# Shaping a nanobody against a bacterial protein surface

The target was a bacterial protein annotated as a large polyvalent protein-associated domain-containing protein, possibly just one domain of it. The site was mostly helical, mixing charged side chains with an aromatic patch.

Target sequence: MNGMNKTEGMTVEEVMRRDKRFRYMLLARLQSDCEYYLGFGNRSTGRLWAGDEARQIEWMTRLYDGFPEDEKPRWLTREEIAEYANRMLVDR

Starting nanobody: QVQLQESGGGLVQAGGSLRLSCAASGYTSGIRIMAWYRQAPGKEREFVAAISIAGRAYYADSVKGRFTISRDNAKNTVYLQMNSLKPEDTAVYYCAAQERRLLSITDYWGQGTQVTVSS

Co-folded model of the target and the binder:
């Protein structure tokens, strides 16, 4: 039971079938977790929804790409996702 | 520049409650996350809680379940509700904010507010 809480056991395919409000909320959570990780969270992976840096970036990318261009969130850009990847996927 | 003003500190008995506020002013549009830290005499400053602009909260284990961080984005104000206070919570509490601009991160700190929990 406890080992499932980091990702909630969902696949990308399952998430992509959820309504748009759910997908925006998850994307906002993924972004928040990245901001925490890179700042006050001191690169701790314990609060990354997806469990680790590479999976976090993959989930953000796939959720973002799953929106049509006219439905992309106004509060997140592809360039920002690339910057999260650049800063999070470095060897420390 | 961003200025942070804390308020709400004071003296309280163990088991009591206090609510801290931190108002952000100035050019605040780039702030992505705000936090509370604390520092007791002779100890290093330690993380207490953080909240993202989307409202996602993060807590140190020592305060989880007792403290609640919240944010009013319209007022650029962050709150820390501290319940079930213990003498070991005695410290100066600092508000912090992180501004992200493209490739840079800038930290801002308040001047601190004293919280004293008597047994």

Numbering is sequential along each chain, not by an antibody scheme. Initially, the nanobody's framework and its binding loops (CDR1, CDR2 and CDR3) gathered around target Tyr36 and Phe40. CDR2 also reached target Ser32 and Arg47, while CDR1 and CDR3 met target Glu35.

All structures and outcomes here are model predictions rather than experimental measurements. Each round mutated the best design so far, the current lead, and was compared with it.

## CDR1 at the aromatic patch

In round 1, Ile33Trp scored below the starting design. Isoleucine had rested against target Tyr36 and Phe40; tryptophan kept both and hydrogen-bonded to target Glu35. However, binder Arg32, Ala50 and Ser52 lost interactions with target Glu80, Tyr36 and Ser32, respectively, suggesting that the large ring displaced its neighbours.

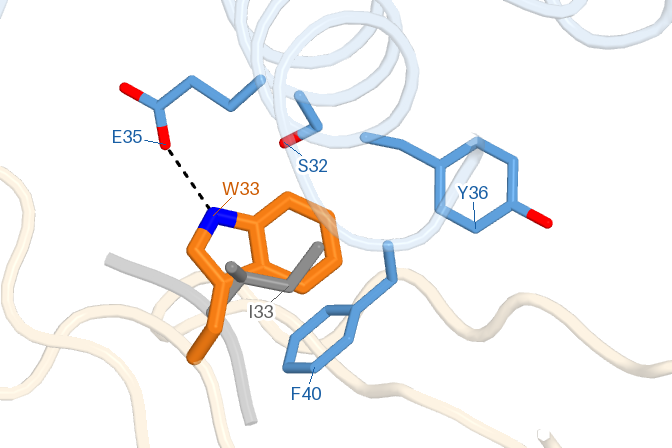
Ile33Trp beside target Ser32, Glu35, Tyr36 and Phe40, with the old side chain gray, the new one orange and target residues blue. Here and below, any dashes link polar atoms that lie close in one sampled model; the text follows the consensus of the predictions, so the two can differ.

Round 2 tried Ile33Val, and predicted affinity fell. Valine touched target Glu35 and Phe40 but no longer reached Tyr36, and binder Arg32 lost its salt bridge to target Glu80. The shorter side chain probably covered the patch less well, and isoleucine stayed.

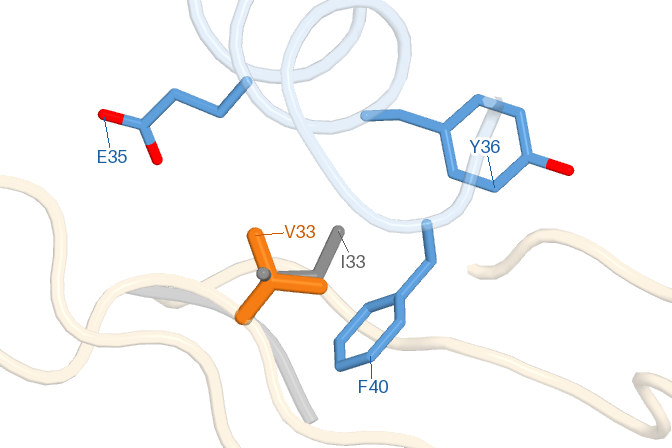
Ile33Val beside target Glu35, Tyr36 and Phe40.

## Along CDR3

Arg100Leu, in round 3, scored far below the current lead. Arginine had lain against target Leu38 and formed a salt bridge with target Glu35. The variant could not be placed reliably on the target, so it is only an inference that a purely hydrophobic side chain suited this charged spot poorly.

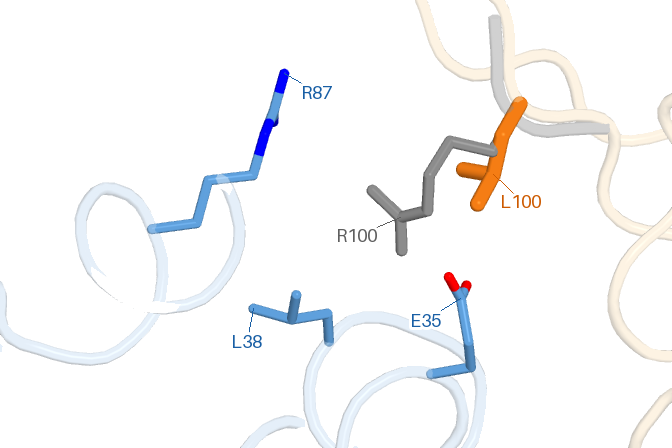
Arg100Leu laid onto the earlier design's pose, with target Glu35, Leu38 and Arg87.

With Leu103Gln in round 4, predicted affinity rose, and the variant became the current lead. The backbone hydrogen bond to target Arg87 persisted, while binder Arg100 gained packing and a hydrogen bond with target Tyr84. The benefit may have come indirectly, through how the loop settled.

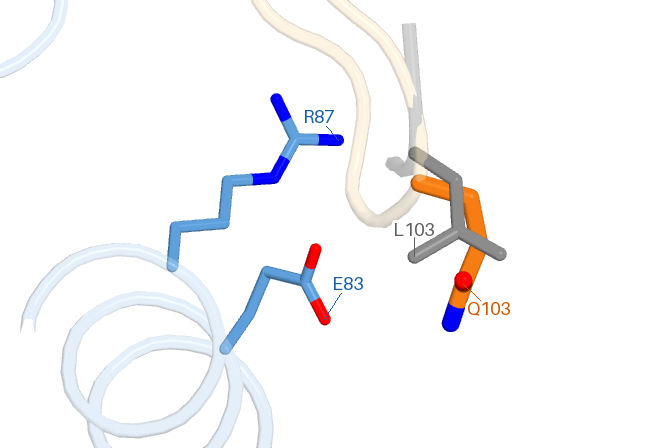
Leu103Gln near target Glu83 and Arg87.

Round 5's Gln98Tyr was predicted to diminish binding greatly. Tyrosine kept glutamine's contacts with target Gly39 and Phe40 and added Leu38. But binder Leu102 left target Glu79, and binder Gln103 lost its bond to target Arg87. The ring may have shifted CDR3, outweighing a new salt bridge between binder Arg56 and target Asp33.

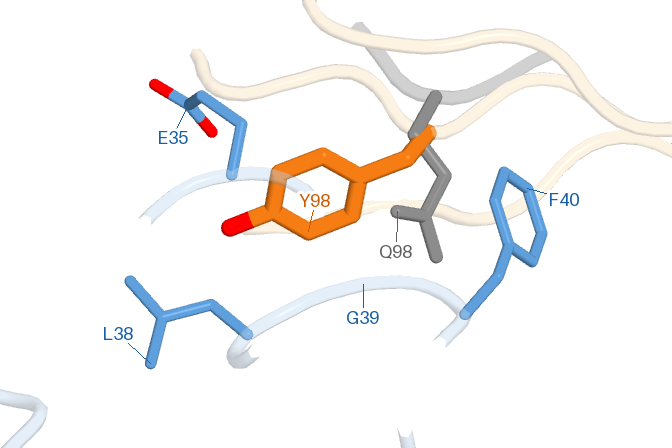
Gln98Tyr among target Glu35, Leu38, Gly39 and Phe40.

Asp107Thr had a positive predicted effect in round 6 and was carried forward. Aspartate had made no lasting target contact, threonine only grazed target Phe40, and binder Arg100 lost its hydrogen bond to target Tyr84. Removing a charge near the aromatic patch may have helped, but the contacts do not explain the gain.

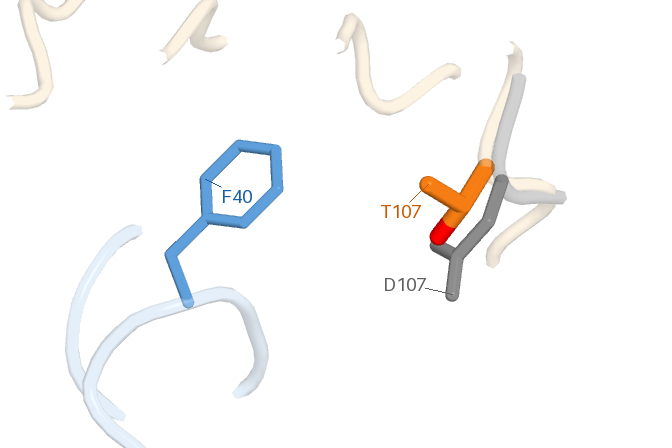
Asp107Thr near target Phe40.

In round 7, Gln103Thr scored about level with the current lead, so glutamine stayed. The hydrogen bond to target Arg87 survived, as might be expected of one made by the backbone.

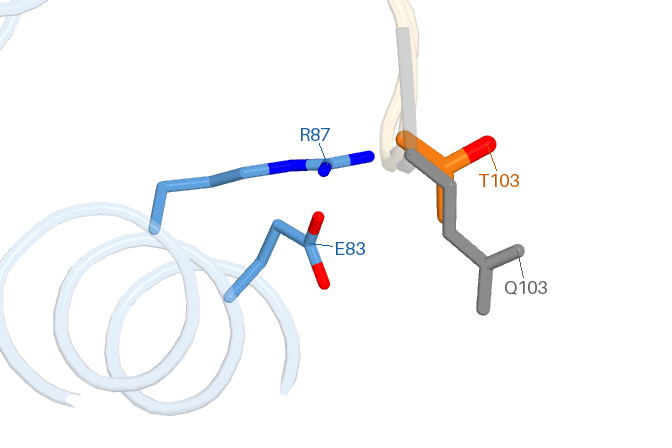
Gln103Thr near target Glu83 and Arg87.

## CDR2 and the target's charged residues

Ala57Thr left predicted affinity essentially unchanged in round 8 and was not adopted. Either residue bonded to target Arg47 through its backbone, and threonine's hydroxyl found no target partner.

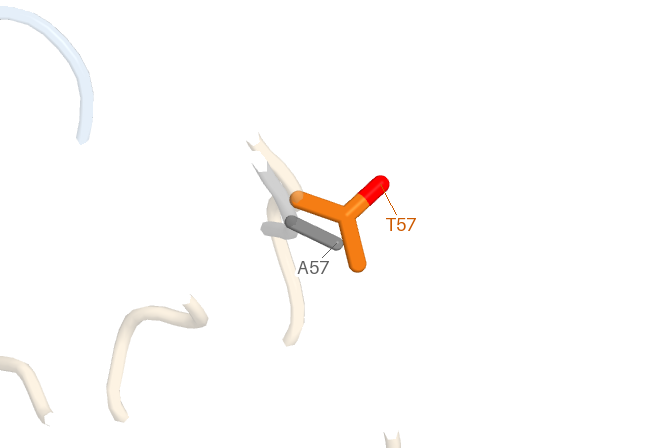
Ala57Thr, with no target residue close enough to draw.

Round 9 combined Arg56Phe + Ala57Thr, which was superior by the score and became the current lead. Arginine had held its positive charge near target Arg29 and Arg47. Phenylalanine removed that likely repulsion, kept contact with target Arg29 and Ser32, and reached Ala28. Binder Thr57 retained the backbone bond, and binder Gln103 now met target Glu83. Since Ala57Thr alone had been neutral, phenylalanine probably supplied the gain.

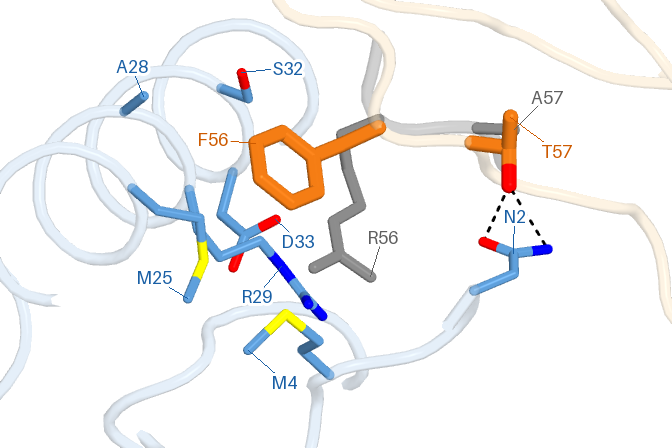
Arg56Phe + Ala57Thr with target residues including Ala28, Arg29 and Ser32.

Predicted affinity fell with Arg32Gln + Phe56Met in round 10. Neutral glutamine still touched target Glu35 but could not make arginine's salt bridges to it and to target Glu80. Methionine stayed against target Arg29 and Ser32 but lost Ala28. Either mutation, or both, could have been responsible.

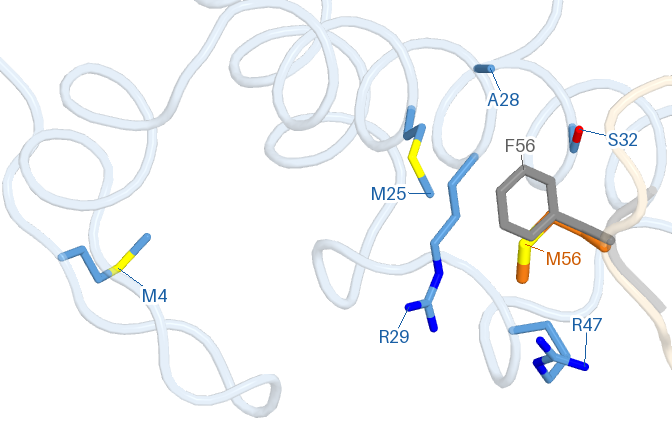
Phe56Met with target residues including Ala28, Arg29 and Ser32.

## The aromatic patch and its borders

Ala96Ile + Ala97Tyr was inferior by the score in round 11. Isoleucine met target Phe40 as alanine had, while tyrosine gave up position 97's faint touch on that ring. Binder Ala50, Gln98 and Gln103 lost packing against target Tyr36, Gly39 and Glu83, respectively. The combined bulk may have altered how the nanobody sat.

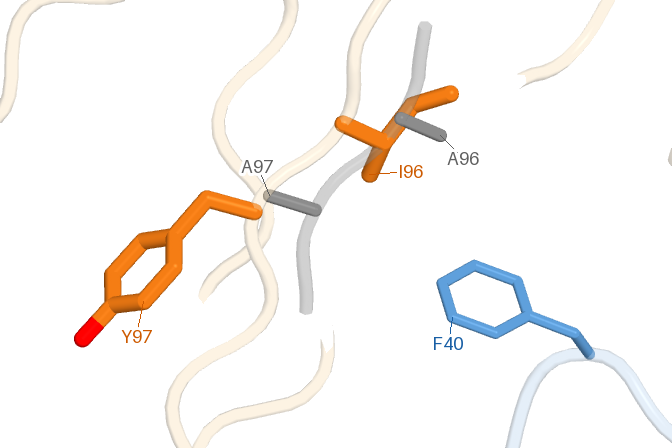
Ala96Ile + Ala97Tyr beside target Phe40.

Round 12's Gln103Ser had a neutral predicted effect. Serine only brushed target Glu83 and Arg87, losing glutamine's packing and backbone bond. Other contacts perhaps compensated: binder Gln98 bonded to the backbone of target Phe40, and binder Arg100 reached target Leu38.

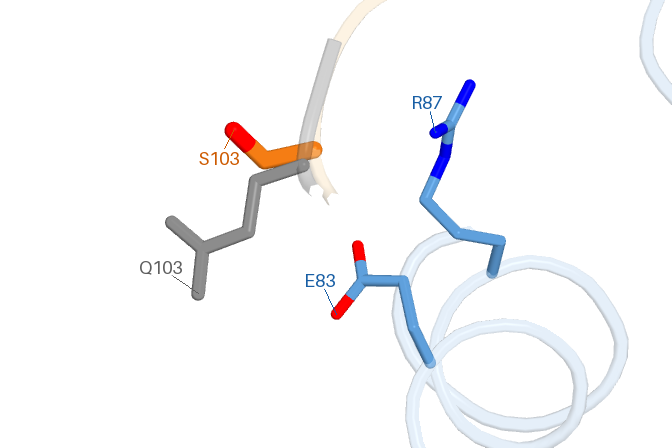
Gln103Ser near target Glu83 and Arg87.

Tyr59Leu, in round 13, roughly matched the current lead. Tyrosine had no stable target contact and leucine merely skimmed target Arg47, suggesting a peripheral position.

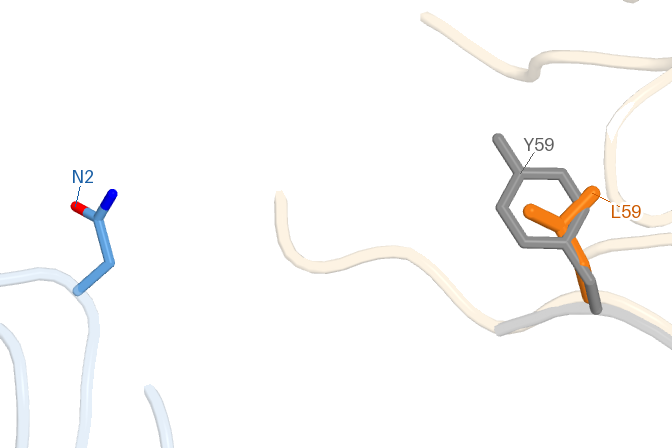
Tyr59Leu with target Asn2.

Predicted affinity held steady with Ile105Val in round 14. The shorter valine lost isoleucine's contact with target Leu38, and binder Gln103 came away from target Glu83. Both contacts appeared dispensable.

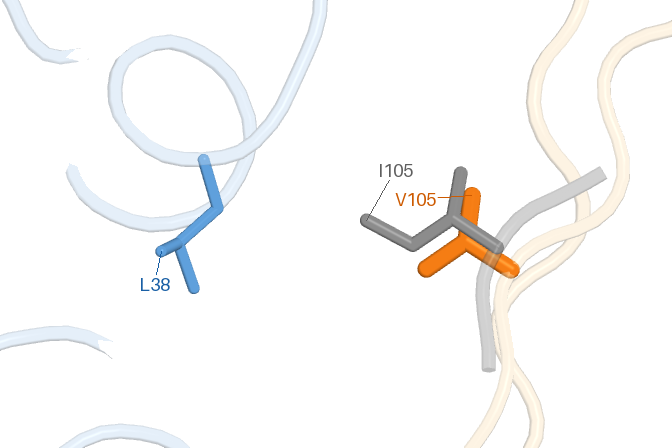
Ile105Val near target Leu38.

## CDR1 and CDR3 at the acidic side

Round 15 paired Ile33Met + Arg100His and scored about the same as the current lead. Flexible methionine covered target Tyr36 and Phe40 and added Glu35. Histidine stayed against target Glu35 without arginine's salt bridge or its contact with target Tyr84. Binder Arg32 exchanged its bridge to target Glu80 for a hydrogen bond to target Gln31. Those bridges therefore seemed unnecessary in this combination, though one mutation may have offset the other.

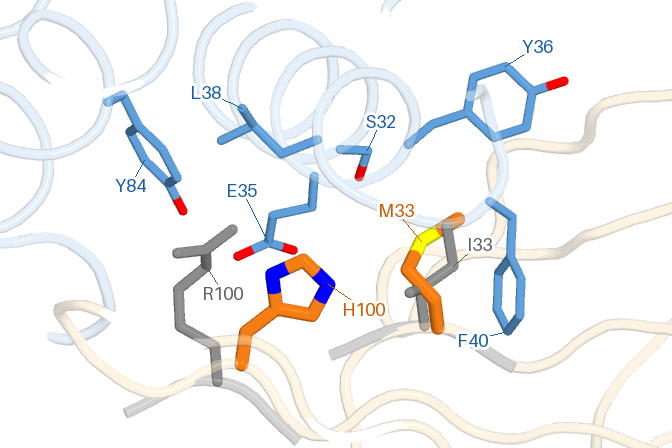
Ile33Met + Arg100His with target residues including Glu35, Tyr36, Phe40 and Tyr84.

Gln103Asn made no appreciable difference to the score in round 16. Asparagine, one carbon shorter, lost the packing against target Glu83 but preserved the backbone bond to target Arg87.

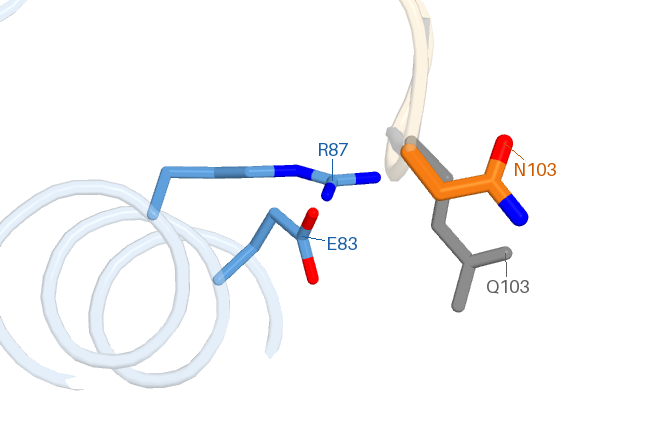
Gln103Asn near target Glu83 and Arg87.

## The polar residues of CDR2

In round 17, the predicted effect of Ser52Asn + Thr57Ser was negative. Asparagine kept serine's packing and hydrogen bond with target Ser32, but position 57 lost its backbone bond to target Arg47. Binder Arg100 also sat near the similarly charged target Arg87. These changes may have outweighed hydrogen bonds gained elsewhere, though neither mutation was tested alone.

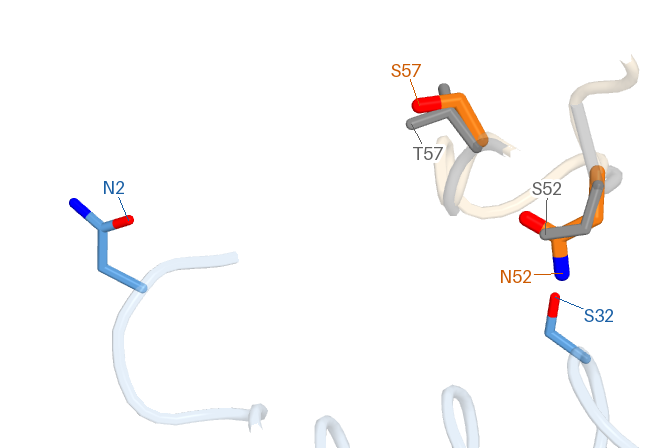
Ser52Asn + Thr57Ser with target Asn2 and Ser32.

Round 18 tried Tyr59Ser, which scored on a par with the current lead and did not replace it. Serine made only glancing contact with target Arg47, and the tyrosine had offered no steady contact to lose.

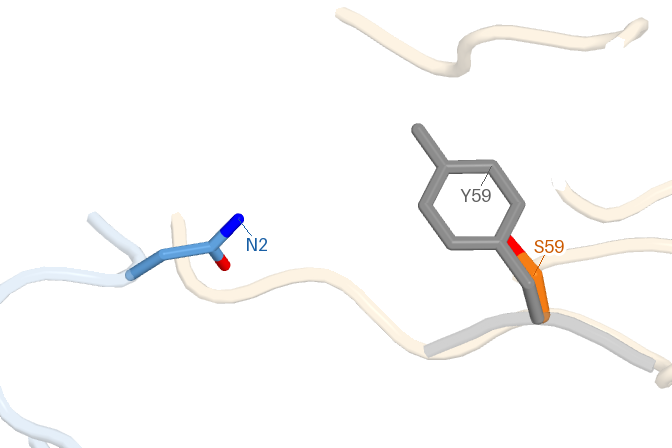
Tyr59Ser with target Asn2.

## The whole interface

The overall best design came from round 9. It carried Arg56Phe + Ala57Thr + Leu103Gln + Asp107Thr, scored far above the start and had a confidently predicted interface.

Final nanobody: QVQLQESGGGLVQAGGSLRLSCAASGYTSGIRIMAWYRQAPGKEREFVAAISIAGFTYYADSVKGRFTISRDNAKNTVYLQMNSLKPEDTAVYYCAAQERRLQSITTYWGQGTQVTVSS

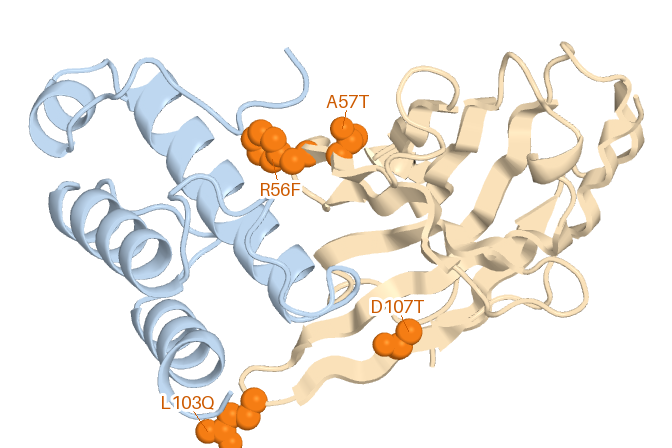
The final complex, with the target pale blue, the binder pale orange and side chains that differ from the start as orange spheres.

The predictions favored a close hydrophobic fit around target Tyr36 and Phe40, supplied by binder Ile33, Tyr37, Phe47 and Tyr58, alanines at 35, 50 and 96, and neighbouring Gln98. In CDR2, they favored phenylalanine over arginine at 56, with hydrogen bonds retained from binder Ser52, Tyr58 and the backbone of 57.

Facing the target's glutamates, the best design kept arginines at 32 and 100, although histidine at 100 was tolerated alongside Met33. Position 103 accepted every polar side chain tried, threonine was preferred to aspartate at 107, and the changes at 59 and 105 mattered little.

The predictions argued against tryptophan or valine at 33, combined bulk at 96 and 97, and a positive charge beside target Arg29 and Arg47. They most strongly disfavored tyrosine at binder position 98 and leucine at 100.